# Designing an antibody Fv against a TonB-dependent receptor

The target was a TonB-dependent receptor from Cytophagales, possibly just one domain of it.

Target sequence: MKKQFLFTLFFAFFFAAMSQIQAQSRTVSGTVKDYEGKALQGITVQIKGTTMGAGTNANGGFKMKAGIGVLLVFSKKGFITEEVAIGNKTQIDVTMYPDTRKGKRKRKKAMKKKK

Starting Fv, numbered sequentially along each chain: VH: EVQLQQSGPELVQPGASVKISCKTSGYNFELYFTHWVKQSHGKSLEWIGGIFPVSDKISYKQSFKDKATLTVDKSSSTAYMELNSLTSEDSAVYYCATMDFDYWGQGTLVTVSA VL: DILLTQSPAILSVSPGERVSFSCRASQSVGYALHWFQQRINGSPRLLIEYASSSASGIPSRFSGSGSGTDFTLTINSVESEDIADYYCQQFSKEPPTFGSGTKLEIK

Predicted starting complex, target first:
């Protein structure tokens, strides 16, 4: 009886903690730069499949509310669209590449180094 | 303080157009999506579309693509919606709202009379 | 488009009672669900964001729960100022859509 009560209490606590993590909505922010480190203004940052998002300011910064585990889509005409799974992170920094032969080559090289 | 101030009520004839304004203050208008929503009398809310000022990206609900035209004036932090070829079915209150739907304009009543 | 079905259409309760509003989605929306209050002649007011998080300035008597397809808004102890229409809204998939609403009446 005491062991069963102890296990039940443990599961209830663990389940409550997991529920709070999944249900939380929070502020996500970050910076968007090109492959030369220059801040990118006017990038659209959206939660994939929705109209929820923000644009980047003159310093390449953005700020928005997002749930845990969403996929953020970073886009602007002339740039290769980037999709970033944010997990539980609240600080998201992204490098974007021009949609050009040189930009594609730079992006491909950068992606190999991260893997 | 975030505020969205809409233009006043419109009484118009069928076939006319109206342009509703939504002047914003208290936040950086250019960086966030502005939504437009229709509410017919005694009915629920229906999303019309929205616009990102920073990129001029516009999204429309398919049923409103030929009815509504969304624009912005960045210098005055004002969003606009133009409704064309009005019929009695367009009589409603129209709202603008911020990106998270946490702030709404006061609404603009459009009445289309025969 | 994702259909949101709200039930019942009308809730009639006495002050101090606990009341619950139901919203069911035609497909999973995860936690991407808002609740709004609209008083007569008023604009929609965000009450609950992301299914369960209180919006800024919302009294603690309002709470939300659920995920996926079934969502509940609860007022623990109804006050006369809570007379309004209540709407759920999904923003998981464009276009965002609203439920048909539930009218709260106070006896």
């Amino acid at each position: 009886m005491k062991k069963q009560f102890l296990f039940t209490l443990f599961f209830a606590f663990f389940f409550a903690a997991m529920s709070q993590i999944q249900a939380q909505s929070r502020t996500v922010s970050g910076t968007v730069k090109d492959y030369e480190g220059k801040a990118l203004q006017g990038i659209t940052v959206q939660i994939k499949g929705t109209t929820m998002g923000a644009g980047t300011n003159a310093n390449g910064g953005f700020k928005m509310k997002a749930g845990i585990g969403v996929l953020l889509v970073f886009s602007k005409k002339g740039f290769i669209t980037e999709e970033v799974a944010i997990g539980n992170k609240t600080q998201i920094d992204v490098t974007m590449y021009p949609d050009t032969r040189k930009g594609k080559r730079k992006r491909k090289k950068a992606m190999k180094k991260k893997k | 303080e975030v505020q969205l101030q809409q233009s006043g009520p419109e009484l118009v004839q069928p076939g006319a157009s109206v342009k509703i304004s939504c002047k914003t203050s208290g936040y950086n208008f250019e960086l966030y999506f502005t939504h437009w929503v229709k509410q017919s009398h005694g009915k629920s809310l229906e999303w019309i579309g929205g616009i990102f000022p920073v990129s001029d990206k516009i999204s429309y609900k398919q049923s409103f693509k030929d009815k509504a035209t969304l624009t912005v004036d960045k210098s005055s932090s004002t969003a606009y919606m133009e409704l064309n070829s009005l019929t009695s079915e367009d009589s409603a209150v129209y709202y603008c709202a911020t990106m998270d739907f946490d702030y709404w304009g006061q609404g603009t009543l459009v009445t289309v009379s025969a | 488009d994702i259909l949101l079905t709200q039930s019942p259409a009308i809730l009639s309760v006495s002050p101090g009672e606990r009341v619950s509003f139901s919203c069911r989605a035609s497909q999973s929306v995860g936690y991407a669900l808002h609740w709004f209050q609209q008083r007569i002649n008023g604009s929609p007011r965000l009450l609950i964001e992301y299914a369960s998080s209180s919006a800024s300035g919302i009294p603690s008597r309002f709470s939300g729960s659920g995920s996926g397809t079934d969502f509940t808004l609860t007022i623990n102890s109804v006050e006369s100022e809570d007379i309004a229409d209540y709407y759920c809204q999904q923003f998981s998939k464009e276009p965002p859509t609203f439920g048909s609403g539930t009218k709260l009446e106070i006896k």

None of these antibodies was made or assayed, and all structures and binding outcomes are computed predictions.

1. Mutating heavy-chain tyrosine 32 to phenylalanine and valine 54 to tryptophan, with light-chain tyrosine 31 to leucine and phenylalanine 91 to tryptophan, scored far below the starting design. Originally, Tyr32 in CDR-H1 lay against target Ala54 and hydrogen-bonded to the Lys63 backbone, while the other three met target Gly42, Gln22/Ala23 and Met52, respectively. Phenylalanine cannot make that bond, but with no reliable pose the cause remained open.

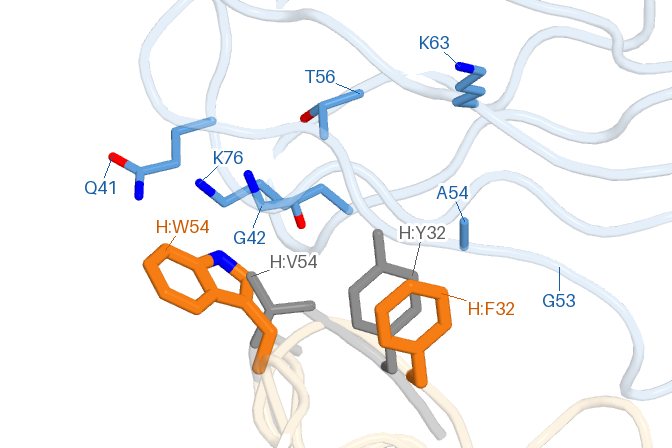
Heavy-chain valine 54 to tryptophan and tyrosine 32 to phenylalanine near target Gly42, Ala54 and Lys63, with old side chains gray, new ones orange and the target blue. These views use one predicted model apiece and draw its polar contacts as dashes; a bond that most other predictions lack is treated as absent in the text.

2. Heavy-chain tyrosine 32 to asparagine and phenylalanine 52 to serine, plus light-chain tyrosine 50 to glutamate and serine 52 to aspartate, made binding far less likely, by the model. Phe52 in CDR-H2 had covered target Thr44, Gln46, Gly53 and Ala54, and Tyr50 in CDR-L2 had met target Ser25. Losing three aromatic rings plausibly removed too much packing surface, although the variant could not be placed confidently.

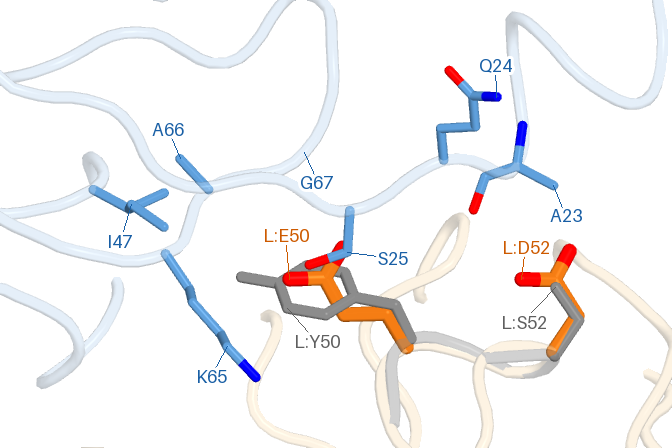
Light-chain tyrosine 50 to glutamate and serine 52 to aspartate, overlaid on the earlier pose near target Ser25 and Lys65.

3. A variant combining heavy-chain leucine 31 to threonine, tyrosine 32 to phenylalanine and phenylalanine 33 to methionine with light-chain serine 52 to leucine scored far below the start. Thr31 preserved leucine's backbone hydrogen bond to target Gly55, and Leu52 reached target Gln20. However, Phe32 lost the bond to target Lys63, and Met33 only grazed target Thr51, where the ring had rested. Either loss could have contributed.

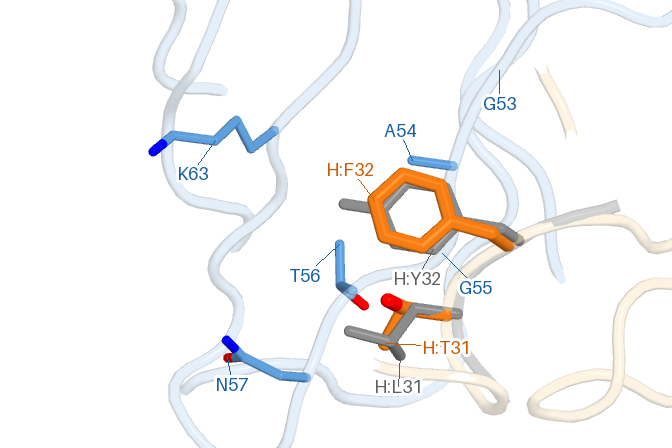
Heavy-chain leucine 31 to threonine and tyrosine 32 to phenylalanine beside target Ala54, Gly55 and Lys63.

4. With heavy-chain leucine 31 to tyrosine, tyrosine 32 to tryptophan and phenylalanine 52 to tyrosine, and light-chain tyrosine 50 to histidine, the design was far less likely to bind, by the model. The three heavy-chain residues had lined target Gly53 to Gly55. Enlarging them together may have crowded that strand, but no dependable pose emerged to show it.

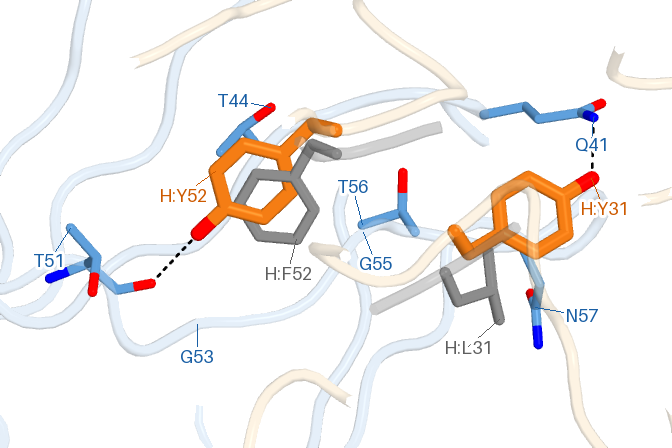
Heavy-chain leucine 31 to tyrosine and phenylalanine 52 to tyrosine near target Thr44, Gly55 and Asn57.

5. Heavy-chain tyrosine 32 to aspartate, histidine 35 to phenylalanine and phenylalanine 101 to tyrosine together scored far below the start. His35 in CDR-H1 had only brushed target Thr51, and Phe101 in CDR-H3 had no stable contact. The new pose was uncertain, but Tyr32 was a suspect, having changed in every variant so far.

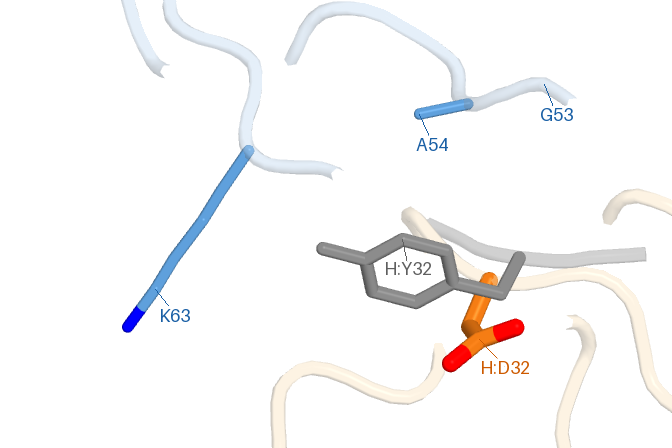
Heavy-chain tyrosine 32 to aspartate near target Gly53, Ala54 and Lys63.

6. The single mutation of heavy-chain aspartate 100 to tyrosine scored level with the start and was not kept. This CDR-H3 aspartate had been at the fringe of target Met52 and Lys65. Tyrosine settled against both and hydrogen-bonded to the Lys65 backbone, so the added contacts did not explain the flat result.

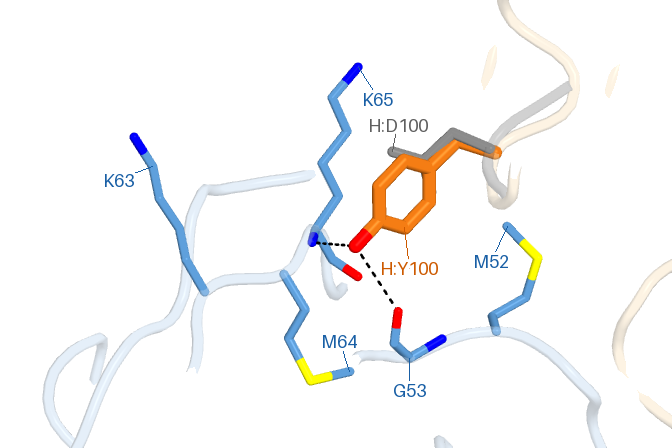
Heavy-chain aspartate 100 to tyrosine beside target Met52 and Lys65.

7. Binding became far less likely, by the model, after heavy-chain leucine 31 to asparagine and light-chain tyrosine 31 to tryptophan, tyrosine 50 to histidine and proline 96 to leucine. Leu31 had rested on target Gly55 and Asn57, and Pro96 in CDR-L3 had skimmed target Thr51. Lost nonpolar packing or an altered loop shape could have been responsible, but no trustworthy pose was available.

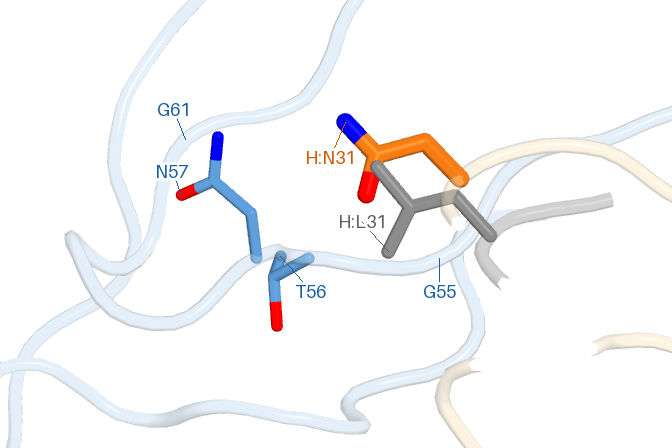
Heavy-chain leucine 31 to asparagine near target Gly55, Thr56 and Asn57.

8. Heavy-chain phenylalanine 33 to tryptophan scored above the start and became the current lead. The larger CDR-H1 ring kept target Thr51 and also reached Gln46, suggesting that it filled the site better. Nearby, heavy-chain Leu31 gained target Thr56, Asp100 bonded to the Gly53 backbone, and Phe101 took over from Met99 against Met52. The gain came despite the loss of heavy-chain Trp47's contact with target Thr51 and Lys57's hydrogen bond to Gln46.

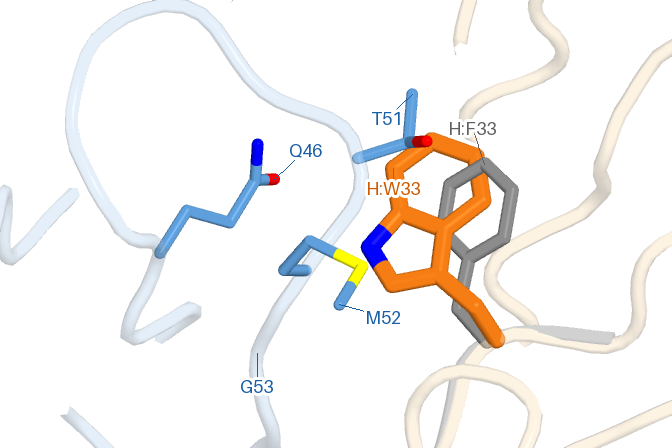
Heavy-chain phenylalanine 33 to tryptophan among target Gln46, Thr51, Met52 and Gly53.

9. Heavy-chain aspartate 100 to glycine, with light-chain serine 53 to threonine and serine 92 to glycine, was more likely to bind, by the model, and became the current lead. Thr53 in CDR-L2 retained serine's hydrogen bond to the target Ser25 backbone and added one to that of Gln24. Gly100 gave up the bond to target Gly53, while heavy-chain Trp33 now lay against that residue and bonded to Gln46. Gly92 stayed peripheral. Removing aspartate may have let the ring settle, though no mutation was tested separately.

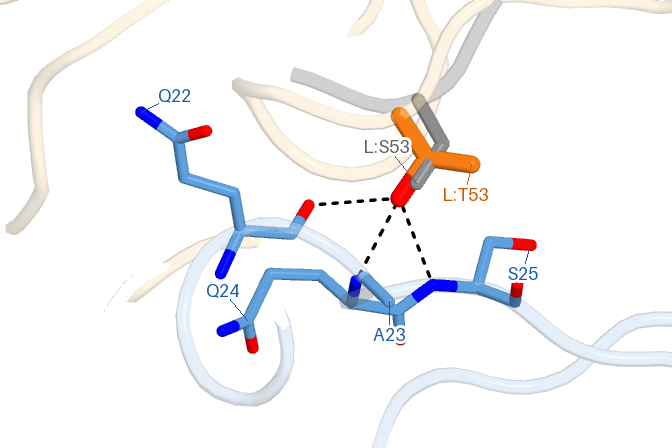
Light-chain serine 53 to threonine beside target Gln24 and Ser25.

10. Heavy-chain phenylalanine 52 to tryptophan, serine 55 to alanine and phenylalanine 101 to tyrosine, plus light-chain glutamate 94 to valine, scored above the current lead and replaced it. Phe52 had by then covered target Thr44 and Ala54, and Trp52 extended this to Val45, Gln46 and Gly53. Ala55 sat more closely against target Thr44, Tyr101 stayed on Met52, and Val94 in CDR-L3 traded glancing contacts for packing against Thr50. Heavy-chain Asp102 gained a salt bridge to target Lys65, while Trp33 lost its bond to Gln46. Better nonpolar coverage was a plausible reason, but the credit belonged to the set.

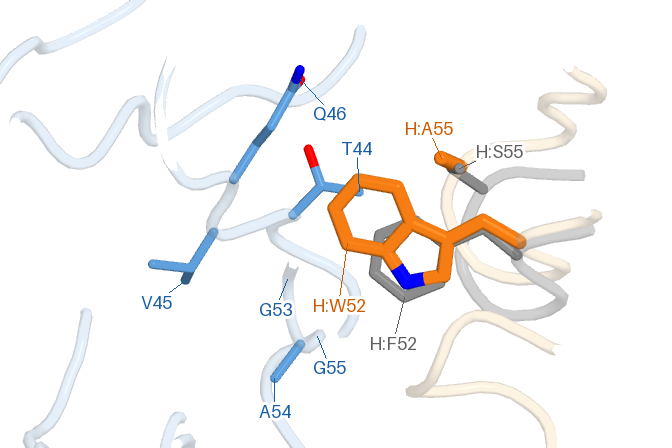
Heavy-chain phenylalanine 52 to tryptophan and serine 55 to alanine near target Thr44, Gln46 and Ala54.

11. Changing heavy-chain aspartate 102 to glutamine left the design about as likely to bind, by the model, and the current lead stayed. The neutral CDR-H3 side chain gave up the salt bridge and hardly reached target Lys65. That ion pair therefore seemed dispensable, perhaps because water competes well for such charges.

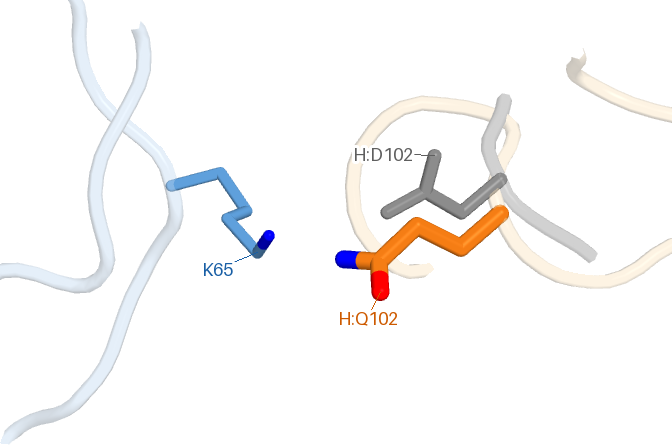
Heavy-chain aspartate 102 to glutamine beside target Lys65.

12. Light-chain tyrosine 31 to serine scored about even with the current lead and was not adopted. The CDR-L1 ring had leaned on target Gln24, which serine only brushed. This contact apparently contributed little.

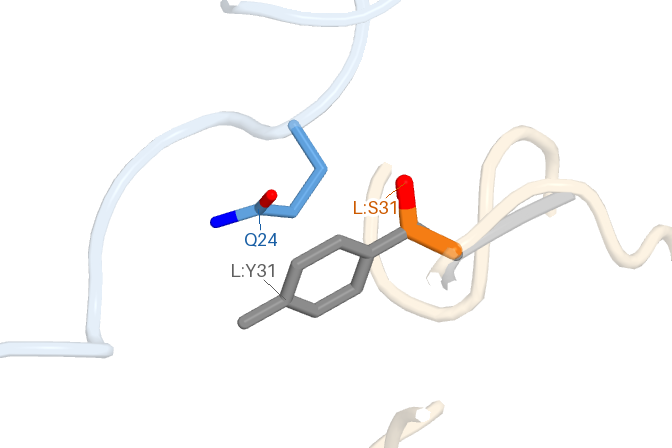
Light-chain tyrosine 31 to serine beside target Gln24.

13. Heavy-chain tryptophan 33 to serine and tryptophan 52 to aspartate, with light-chain tyrosine 50 to leucine, scored far below the current lead. Neither small polar residue held any steady contact with the target. Tyr50 had spanned target Gln24, Ser25, Ala66 and Gly67, whereas leucine made only faint contacts. The pose shifted, and heavy-chain His35 and Trp47 lost their hold on target Thr51. The three rings probably anchored the complex collectively.

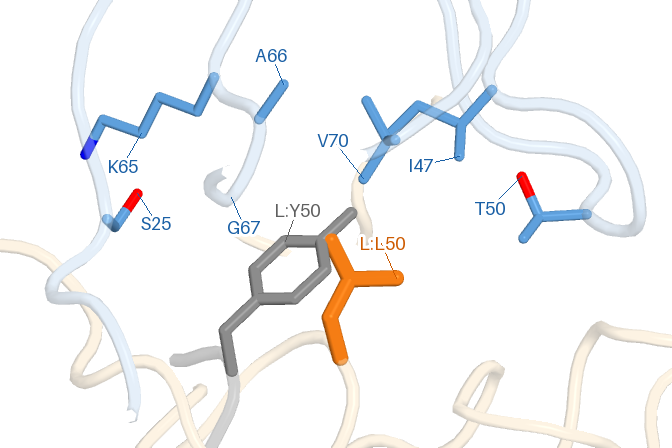
Light-chain tyrosine 50 to leucine near target Ile47, Thr50 and Gly67.

14. Heavy-chain leucine 31 to isoleucine and valine 54 to glutamate, plus light-chain threonine 53 to serine, made binding far less likely, by the model. Ile31 kept the backbone bond to target Gly55 but lost Thr56 and Asn57. Glu54 put a charge against target Gly42, and Ser53 bonded only to target Ser25. Heavy-chain Tyr32 also lost its bond to target Lys63, although Lys57 regained Gln46. A poorer fit of CDR-H1 was one possible explanation.

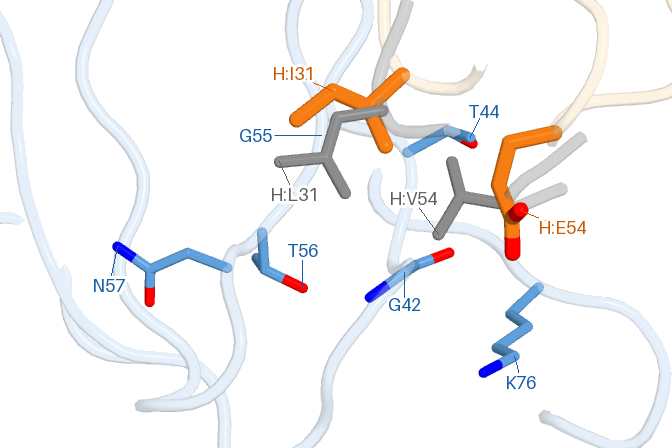
Heavy-chain leucine 31 to isoleucine and valine 54 to glutamate near target Gly42, Gly55 and Asn57.

15. Light-chain tyrosine 31 to aspartate scored on a par with the current lead, which was retained. Aspartate left target Gln24 for faint contacts with Arg26, Gly67 and Ile68, and light-chain Glu49, Tyr50 and Thr53 lost interactions with target Ser25. As with serine, the result suggested that this edge of the interface was forgiving.

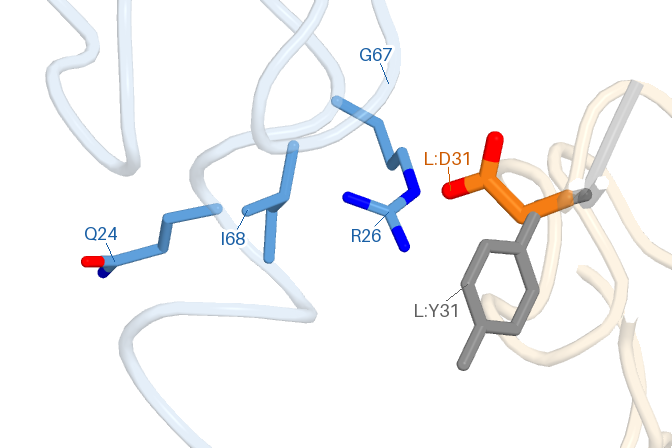
Light-chain tyrosine 31 to aspartate near target Gln24, Arg26 and Gly67.

16. Combining heavy-chain tyrosine 32 to glutamate and glycine 100 to tyrosine with light-chain glutamate 49 to serine and tyrosine 50 to alanine scored far below the current lead. Framework Glu49 had hydrogen-bonded to target Ser25 and formed a salt bridge with Lys65. No convincing pose remained. Since tyrosine at heavy-chain 100 had been tolerated earlier, the loss of Glu49 and the two original tyrosines was the likelier cause.

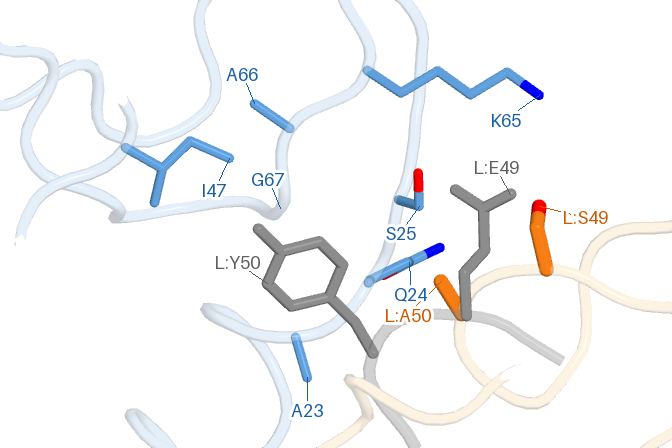
Light-chain tyrosine 50 to alanine and glutamate 49 to serine near target Ser25, Lys65 and Gly67.

17. After heavy-chain asparagine 28 to aspartate, tryptophan 52 to phenylalanine and alanine 55 to asparagine, with light-chain glycine 30 to serine, binding was about equally likely, by the model, and the current lead stood. Asp28 and Ser30 stayed clear of the target, and Asn55 still met target Thr44. Phe52 gave up target Val45 and Gln46, but heavy-chain Trp33 bonded to Gln46 again and Val54 gained Thr44 and Gly55. Neighbors may thus have compensated for the smaller ring.

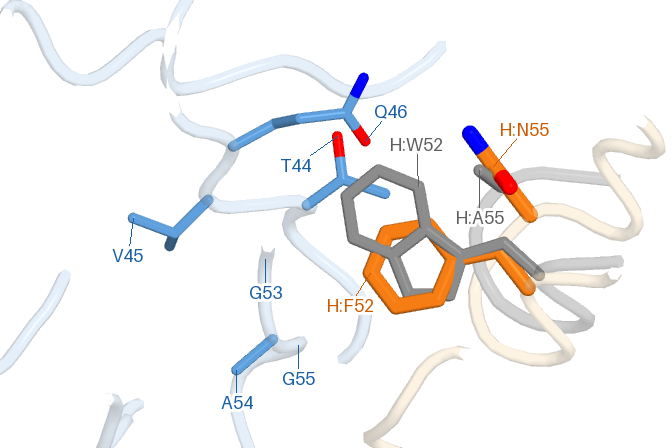
Heavy-chain tryptophan 52 to phenylalanine and alanine 55 to asparagine near target Thr44, Gln46 and Ala54.

18. Light-chain phenylalanine 91 to isoleucine scored much the same as the current lead and was not carried forward. Both CDR-L3 side chains rested against target Met52, while light-chain Glu49 moved from target Ser25 toward Lys65. A nonpolar side chain of moderate size appeared sufficient here.

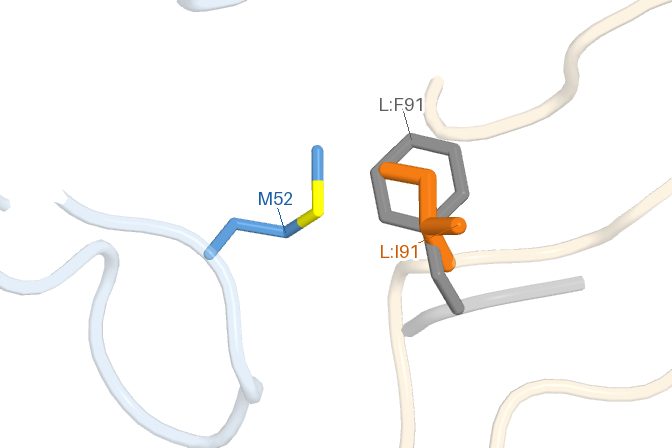
Light-chain phenylalanine 91 to isoleucine against target Met52.

The best design was variant 10, which accumulated the mutations of variants 8, 9 and 10. It scored far above the start and had a confidently predicted interface.

Final sequence: VH: EVQLQQSGPELVQPGASVKISCKTSGYNFELYWTHWVKQSHGKSLEWIGGIWPVADKISYKQSFKDKATLTVDKSSSTAYMELNSLTSEDSAVYYCATMGYDYWGQGTLVTVSA VL: DILLTQSPAILSVSPGERVSFSCRASQSVGYALHWFQQRINGSPRLLIEYASTSASGIPSRFSGSGSGTDFTLTINSVESEDIADYYCQQFGKVPPTFGSGTKLEIK

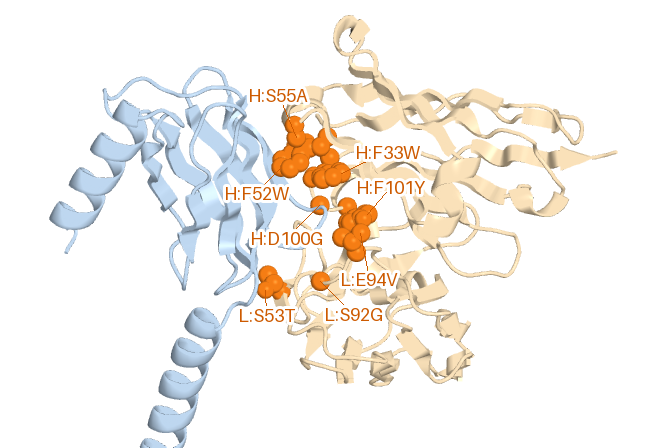
The final complex, with the target pale blue, the binder pale orange and side chains that differ from the start as orange spheres.

The predictions favored broad aromatic coverage of target Thr44 to Gln46 and Thr51 to Ala54. Heavy-chain 33 did best as tryptophan, the only gain traced to a single mutation, and heavy-chain 52 accepted tryptophan or phenylalanine. Beside them, the favored designs kept heavy-chain Leu31 along target Gly55 to Asn57, Tyr32 bonded to the Lys63 backbone, and Val54 against Gly42. Target Met52 was met by heavy-chain Tyr101 and a nonpolar residue at light-chain 91. Light-chain Tyr50 supplied a ring over target Ala66 and Gly67, with Glu49 and Thr53 providing polar partners for Lys65 and the Gln24/Ser25 backbone.

Light-chain 31 and heavy-chain 102 tolerated substitution with little predicted effect. The predictions argued against stripping several interface rings at once, and against replacing heavy-chain Leu31 or Tyr32 or light-chain Tyr50. Every variant that altered one of those three scored far below its lead, although each carried other mutations as well.